# Side-chain replacements in a minibinder against a MarR family protein

The target was a MarR family protein from Alphaproteobacteria.

Target sequence: MSLISHWNTRMDAARAGTEFVDIRPADMRVFGNLRGRSVRLSAIHKEMSFSRQAAQQAVDRLVKHGMLEVTLDPNSKRDKLVSITEKGHRWRSIAADQIRQIETEIADVIGDDAKEELRSALTSLLQATQK

Starting binder: SEELEEAKKRLEEAKEVAAALNLFAGWRMQYIGGDEEFTKKILEFAEKLLEFAEEEVEEAEEEES

The two are predicted to dock like this:
Amino acid sequence: MSLISHWNTRMDAARAGTEFVDIRPADMRVFGNLRGRSVRLSAIHKEMSFSRQAAQQAVDRLVKHGMLEVTLDPNSKRDKLVSITEKGHRWRSIAADQIRQIETEIADVIGDDAKEELRSALTSLLQATQK
Amino acid sequence: SEELEEAKKRLEEAKEVAAALNLFAGWRMQYIGGDEEFTKKILEFAEKLLEFAEEEVEEAEEEES
């Protein structure tokens, strides 16, 4: 089993048997790309290269699942603010815990000192290869 | 040749590692927050790893011709 397949299975297992199991993977990617922030609906379609209709549809499905809410922008009569709900923040916490668990498993295999050395080595290597 | 086949094997390994690094960096950006410079360096390293492995295959192909 490839590393990608293994990590995706871990993330899917975090959703199984929970209130998040029926959310489409594509909609979950839109949700994740909000990075826990409130954003304007217009910014979502620009950042993700979606048509306004496609962005609206993804947000509508996430609202239906209770992950997002939409309110009027107090500074614009034509734009709407998209915010993450309490349920959405619960998923963010679950996802973050799984990601941290994967990081801990990596650290157990290669050691905490190697992880910090990797950070430093990546910086040095990128500078050496900027030609 | 064995040198070319070894280079191709290293390229396939580099592709798998780079894809995994991209997945992990993406999850960090979406859910962890902070430390964005490390996440960017992970992505840049993945790109350079592929570039080096591709160059190894090209060099091995040239040596056989």
């Amino acid at each position: 089993m490839s590393l990608i397949s293994h990590w995706n299975t871990r993330m899917d297992a975090a959703r199984a048997g929970t209130e998040f199991v029926d959310i489409r993977p594509a909609d979950m990617r839109v949700f994740g790309n909000l990075r826990g922030r409130s954003v304007r609906l217009s910014a979502i379609h620009k950042e993700m290269s979606f048509s306004r209709q496609a962005a609206q549809q993804a947000v509508d499905r996430l609202v239906k699942h209770g992950m997002l809410e939409v309110t009027l922008d107090p500074n614009s009569k034509r734009d709407k603010l998209v915010s993450i709900t309490e349920k959405g923040h619960r998923w963010r916490s679950i996802a973050a815990d799984q990601i941290r668990q994967i990081e801990t498993e990596i650290a157990d295999v290669i050691g905490d000192d190697a992880k910090e050395e990797l950070r430093s080595a990546l910086t040095s290597l990128l500078q050496a290869t900027q030609k | 040749s064995e040198e070319l086949e070894e280079a191709k094997k290293r390229l396939e390994e580099a592709k798998e590692v780079a894809a995994a690094l991209n997945l992990f960096a993406g999850w960090r950006m979406q859910y962890i927050g902070g430390d964005e410079e490390f996440t960017k360096k992970i992505l840049e390293f993945a790109e350079k790893l592929l570039e080096f492995a591709e160059e190894e295959v090209e060099e091995a192909e040239e040596e056989e011709s």

All structures and binding changes described here were computed, not measured in the lab.

## Step 1: W27M + K41Y

The computed result for W27M + K41Y was much weaker binding than for the starting design, which remained the template. In the binder's first helix, Trp27 had rested against the target's Trp7, Met11 and Ile99. In its second, Lys41 had touched the target's Leu122, Thr123 and Leu126, hydrogen-bonding to Thr123. The variant could not be placed reliably, and either replacement could have been responsible.

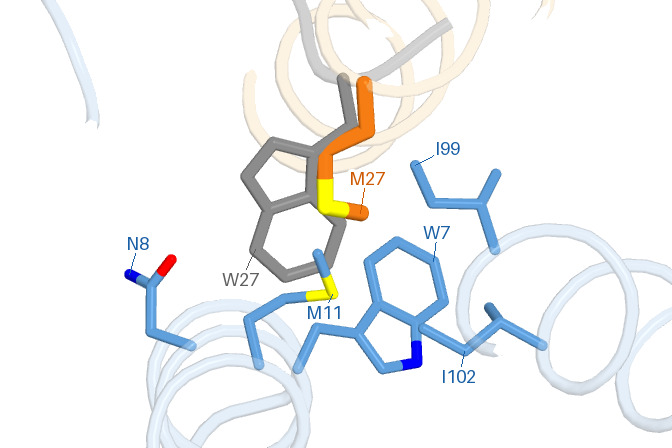
W27M, with the old side chain gray, the new one orange, and target residues including Trp7, Met11 and Ile99 blue. In every panel, a dashed line is a polar contact in that particular model; the discussion ignores those that don't recur across predictions.

## Step 2: Q30L + F52D

On this prediction, Q30L + F52D would make binding weaker. Binder Gln30 had hydrogen-bonded to the target's Asn33 and, through backbone, to Arg92, while binder Phe52 had met the target's Leu125 and Thr129. No dependable pose emerged. Leucine lacks glutamine's polar tip and aspartate suits hydrophobic surfaces poorly, so both were plausible liabilities.

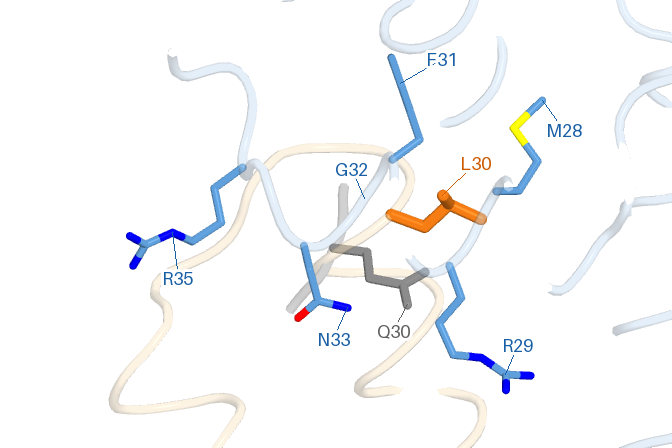
Q30L near target Gly32 and Asn33.

## Step 3: A20R + L23R

In the modelling, A20R + L23R appeared to compromise binding. These first-helix positions had touched the target's Leu3 and Ile4, respectively. The variant's placement was uncertain, perhaps because long, charged side chains were ill matched to that nonpolar patch.

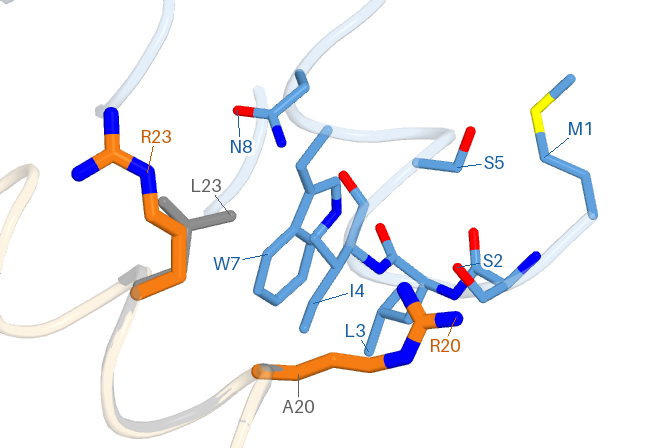
A20R + L23R laid onto the template's pose, near target Leu3, Ile4 and Trp7.

## Step 4: A20I + F38L

A20I + F38L was expected to weaken binding greatly. The pair enlarged binder Ala20, next to target Leu3, and removed the second-helix ring of Phe38 from target Arg119. Crowding or lost packing might explain this, but there was no trustworthy pose to tell them apart.

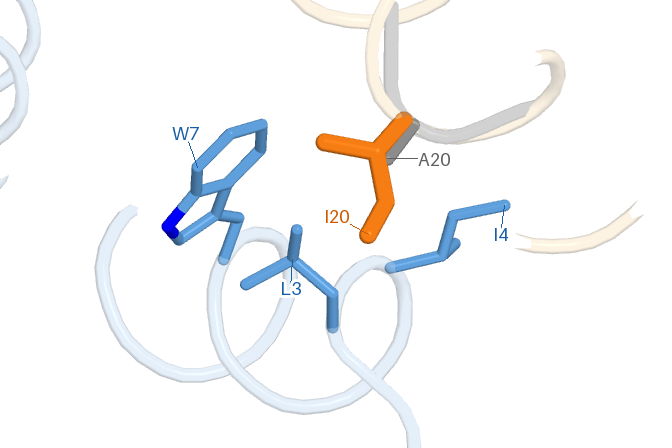
A20I laid onto the template's pose, beside target Leu3, Ile4 and Trp7.

## Step 5: E13Q + G34D

Introducing E13Q + G34D gave tighter predicted binding, and this design became the template. Neither position 13, in the first helix, nor 34, in the connecting loop, held a consistent target contact before or after. Elsewhere, binder Ala20 gained target Trp7 and binder Phe45 lost target Leu125. These contacts did not explain the improvement.

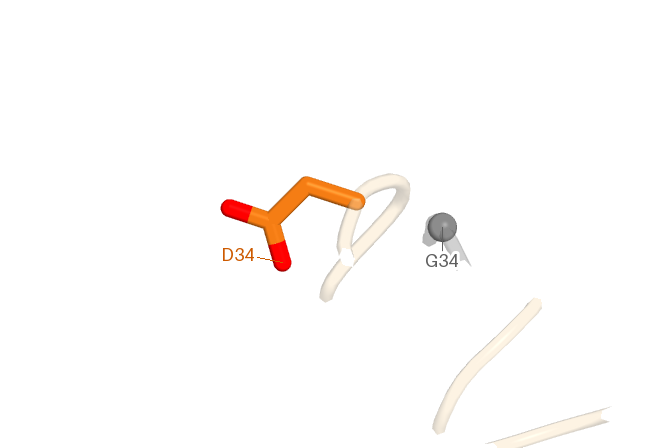
G34D, with no target residue close enough to be drawn.

## Step 6: M29K + G33P

Tighter binding was computed for M29K + G33P, and both replacements joined the template. Binder Lys29, like the methionine before it, only grazed target Arg35. Pro33 brushed the target's Arg35 and Arg92, where glycine had made no lasting contact, and binder Ala20 added target Ile4. Proline may have stiffened the loop usefully, though its effect was not isolated.

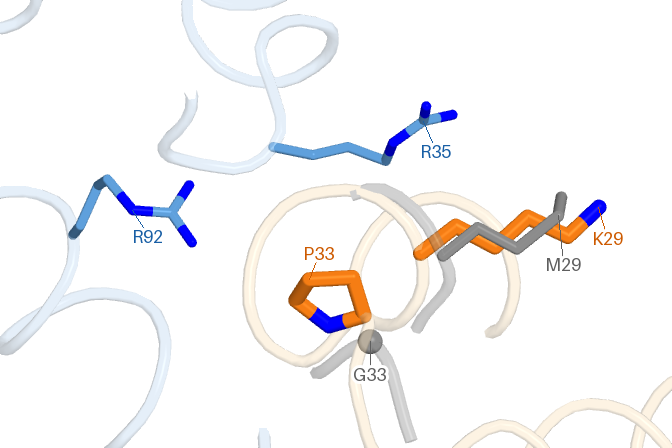
M29K + G33P near target Arg35 and Arg92.

## Step 7: A20I + Y31M

On this prediction, A20I + Y31M would make binding far weaker, and no reliable pose was found. Binder Ala20 had by now nestled against the target's Leu3, Ile4 and Trp7. Tyr31, ending the binder's first helix, had contacted the target's Gly32, Trp91, Arg92, Ala95, Ala96 and Ile99, with a hydrogen bond to Trp91. Methionine offered neither ring nor hydroxyl, but A20I confounded the comparison.

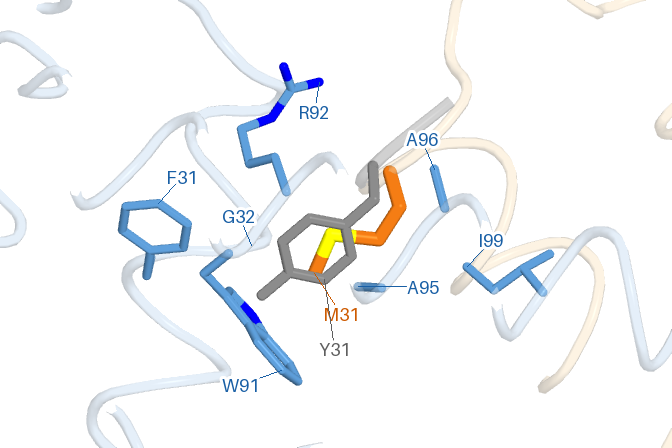
Y31M among target residues including Trp91, Arg92, Ala95 and Ile99.

## Step 8: A20I + F52L

As modelled, A20I + F52L appeared to compromise binding severely, leaving the pose unresolved. Binder Phe52 had no persistent target contact in this template. That cast suspicion on isoleucine crowding the target's Leu3, Ile4 and Trp7, although an indirect effect of F52L remained possible.

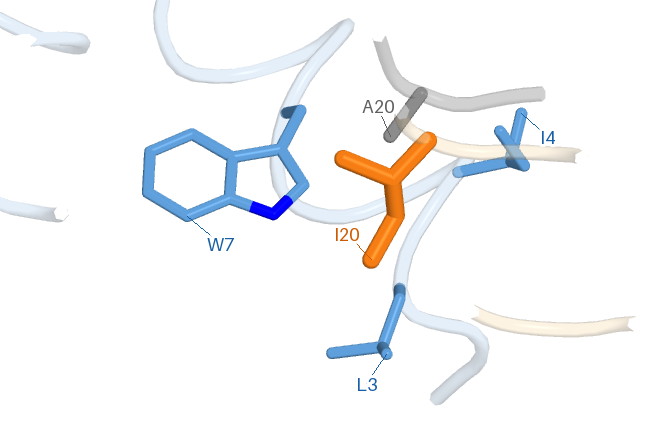
A20I beside target Leu3, Ile4 and Trp7.

## Step 9: W27L + I32Q

W27L + I32Q was expected to weaken binding sharply. Binder Trp27 had spanned the target's Trp7, Asn8, Met11 and Ile99, and Ile32 in the binder's loop had leaned on the target's Ala96, Ile99 and Arg100. The variant found no convincing position. A smaller side chain at 27 and a polar one at 32 could each have eroded the packing around Ile99.

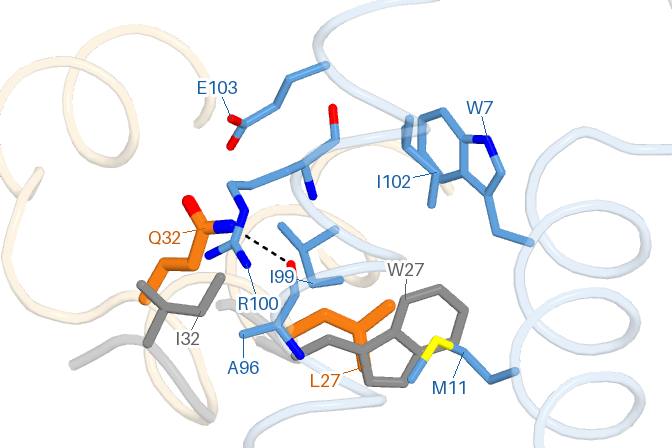
W27L + I32Q near target Trp7, Met11, Ala96, Ile99 and Arg100.

## Step 10: F24E + F45L

With F24E + F45L introduced, predicted binding was looser. Phe24, in the binder's first helix, had covered the target's Trp7, Ile99, Ile102, Glu103 and Ile106. Glutamate kept only Trp7 and Glu103, bringing like charges together. Binder Phe45 had pressed on target Ile110, whereas leucine merely skimmed Ile110 and Ala121. Thinner hydrophobic packing and repulsion probably outweighed new packing between binder Arg28 and target Glu103.

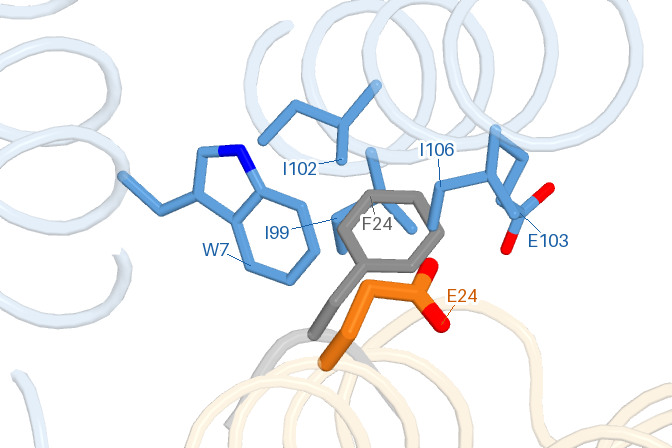
F24E facing target Trp7, Ile99, Ile102, Glu103 and Ile106.

## Step 11: F24M + I32D

The computed outcome for F24M + I32D was far weaker binding, with no credible pose. Methionine kept binder position 24 nonpolar but gave up the flat ring, while aspartate put a charge where Ile32 had met the target's Ala96, Ile99 and Arg100. The nearby arginine was evidently not enough to rescue the pair.

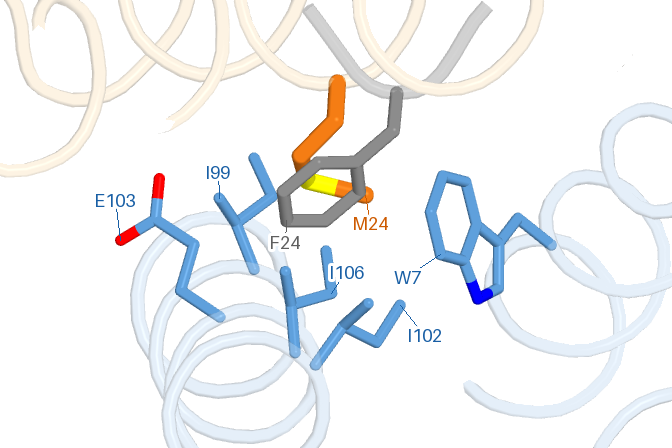
F24M facing target Trp7, Ile99, Ile102, Glu103 and Ile106.

## Step 12: A20I + Q30L

On this prediction, A20I + Q30L would make binding much weaker, and the variant could not be positioned with confidence. It added bulk against the target's Leu3, Ile4 and Trp7 and removed the binder amide near the target's Gly32 and Asn33. Both replacements had appeared in earlier setbacks, neither on its own.

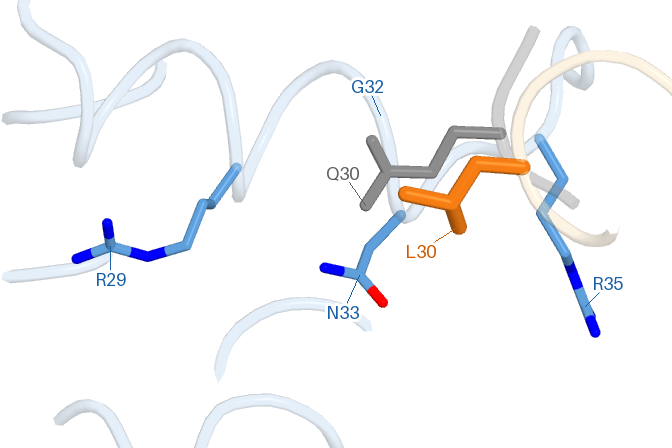
Q30L near target Gly32, Asn33 and Arg35.

## Step 13: A20L + P33E

In the prediction, A20L + P33E appeared to compromise binding heavily, again without a settled pose. Binder Pro33 had only lightly touched the target's Arg35 and Arg92, but losing it may have loosened the loop. Leucine at binder position 20 joined arginine and isoleucine in accompanying a decline, suggesting little room there.

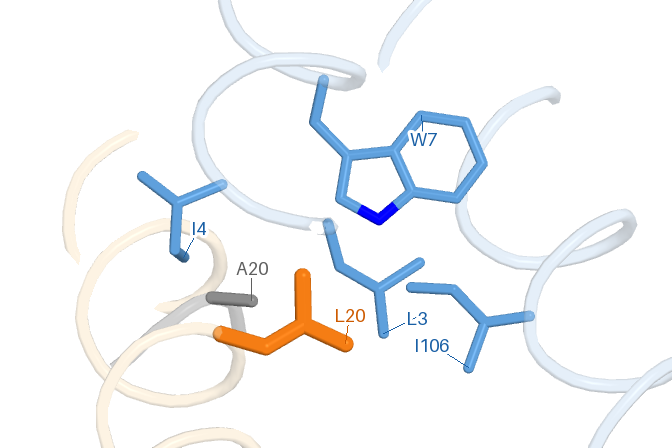
A20L beside target Leu3, Ile4, Trp7 and Ile106.

## Step 14: R28L + I42V

R28L + I42V was expected to improve binding, and it became the template. Binder position 28, in the first helix, traded a salt bridge with target Glu103 for packing against Ile99. In the second helix, Val42 just reached target Ile110, where isoleucine had no stable contact. Binder Gln13 also gained the target's Leu122 and Leu126, while binder Arg10 came near the like-charged target Arg119. The added nonpolar contact seemed to outweigh the electrostatic costs, though neither replacement could claim sole credit.

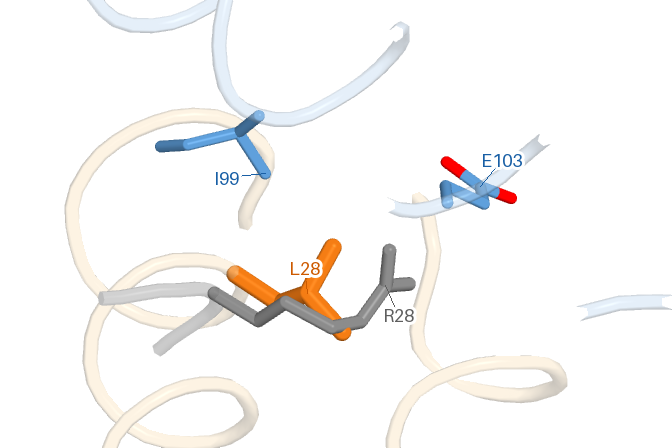
R28L near target Ile99 and Glu103.

## Step 15: K29Y + F45I

Introducing K29Y + F45I produced much looser predicted binding. Binder Tyr29 engaged target Arg35 more fully than lysine had, adding a backbone hydrogen bond. However, binder position 45 exchanged the target's Ile110, Leu118 and Ala121 for Leu122, and binder Gln13 lost the target's Leu122 and Leu126. As in step 10, the ring at 45 may have been needed to seat the second helix.

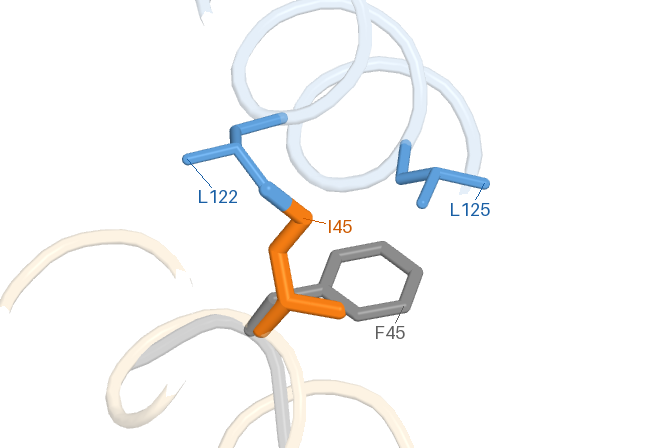
F45I near target Leu122 and Leu125, with the old binder laid onto the new pose.

## Step 16: A19S + K29L

Far weaker binding was computed for A19S + K29L. Before and after, binder position 19 made only glancing contact with target Ile4, as did position 29 with target Arg35. The binder's Leu23 and Phe38 even gained the target's Ile4 and Ile106, respectively, so the contacts left the decline unexplained.

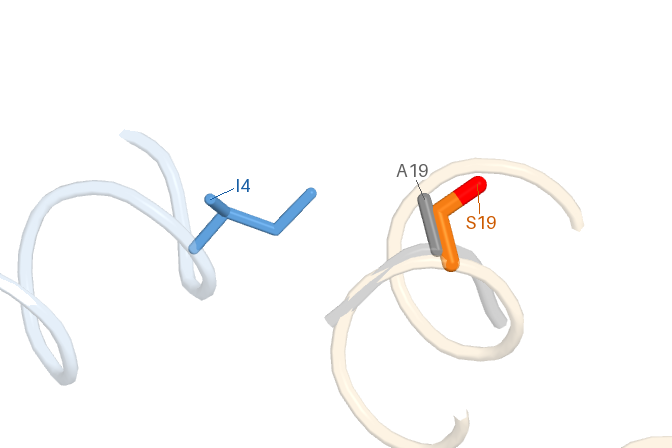
A19S beside target Ile4.

## The resulting design

The best design came from step 14 and carried E13Q + R28L + M29K + G33P + G34D + I42V. Its interface was confidently modelled, and its predicted binding was far stronger than that of the start.

Final binder: SEELEEAKKRLEQAKEVAAALNLFAGWLKQYIPDDEEFTKKVLEFAEKLLEFAEEEVEEAEEEES

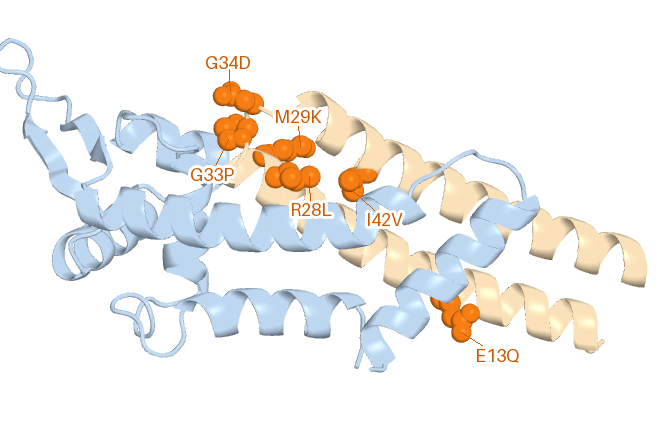
The final complex, with the target pale blue, the binder pale orange and side chains that differ from the start as orange spheres.

## What the predictions favored

The predictions favored broad hydrophobic coverage of the target's Trp7, Met11, Ile99, Ile102 and Ile106, supplied by aromatic Phe24 and Trp27 and aliphatic Leu28 and Ile32 on the binder. Beside these, the binder's Tyr31 offered a ring and a hydrogen bond to target Trp91, and its Gln30 a polar partner for target Asn33. Binder position 20 appeared to need a side chain as small as alanine.

The target's stretch from Ile110 to Leu126 took nonpolar contacts from the binder's Val17, Phe38, Phe45, Leu49 and Phe52. Acidic Glu56 and Glu59 on the binder formed salt bridges with the target's Arg119 and Lys115, respectively.

In the binder, the predictions argued against bulk at 20, loss of the rings at 24, 27, 31 or 45, leucine at 30, polar residues at 32, and acid at 24 facing target Glu103. They also favored keeping Lys29 and Pro33, despite their light contacts. Because every replacement was made in a pair, these preferences for single positions remained inferences.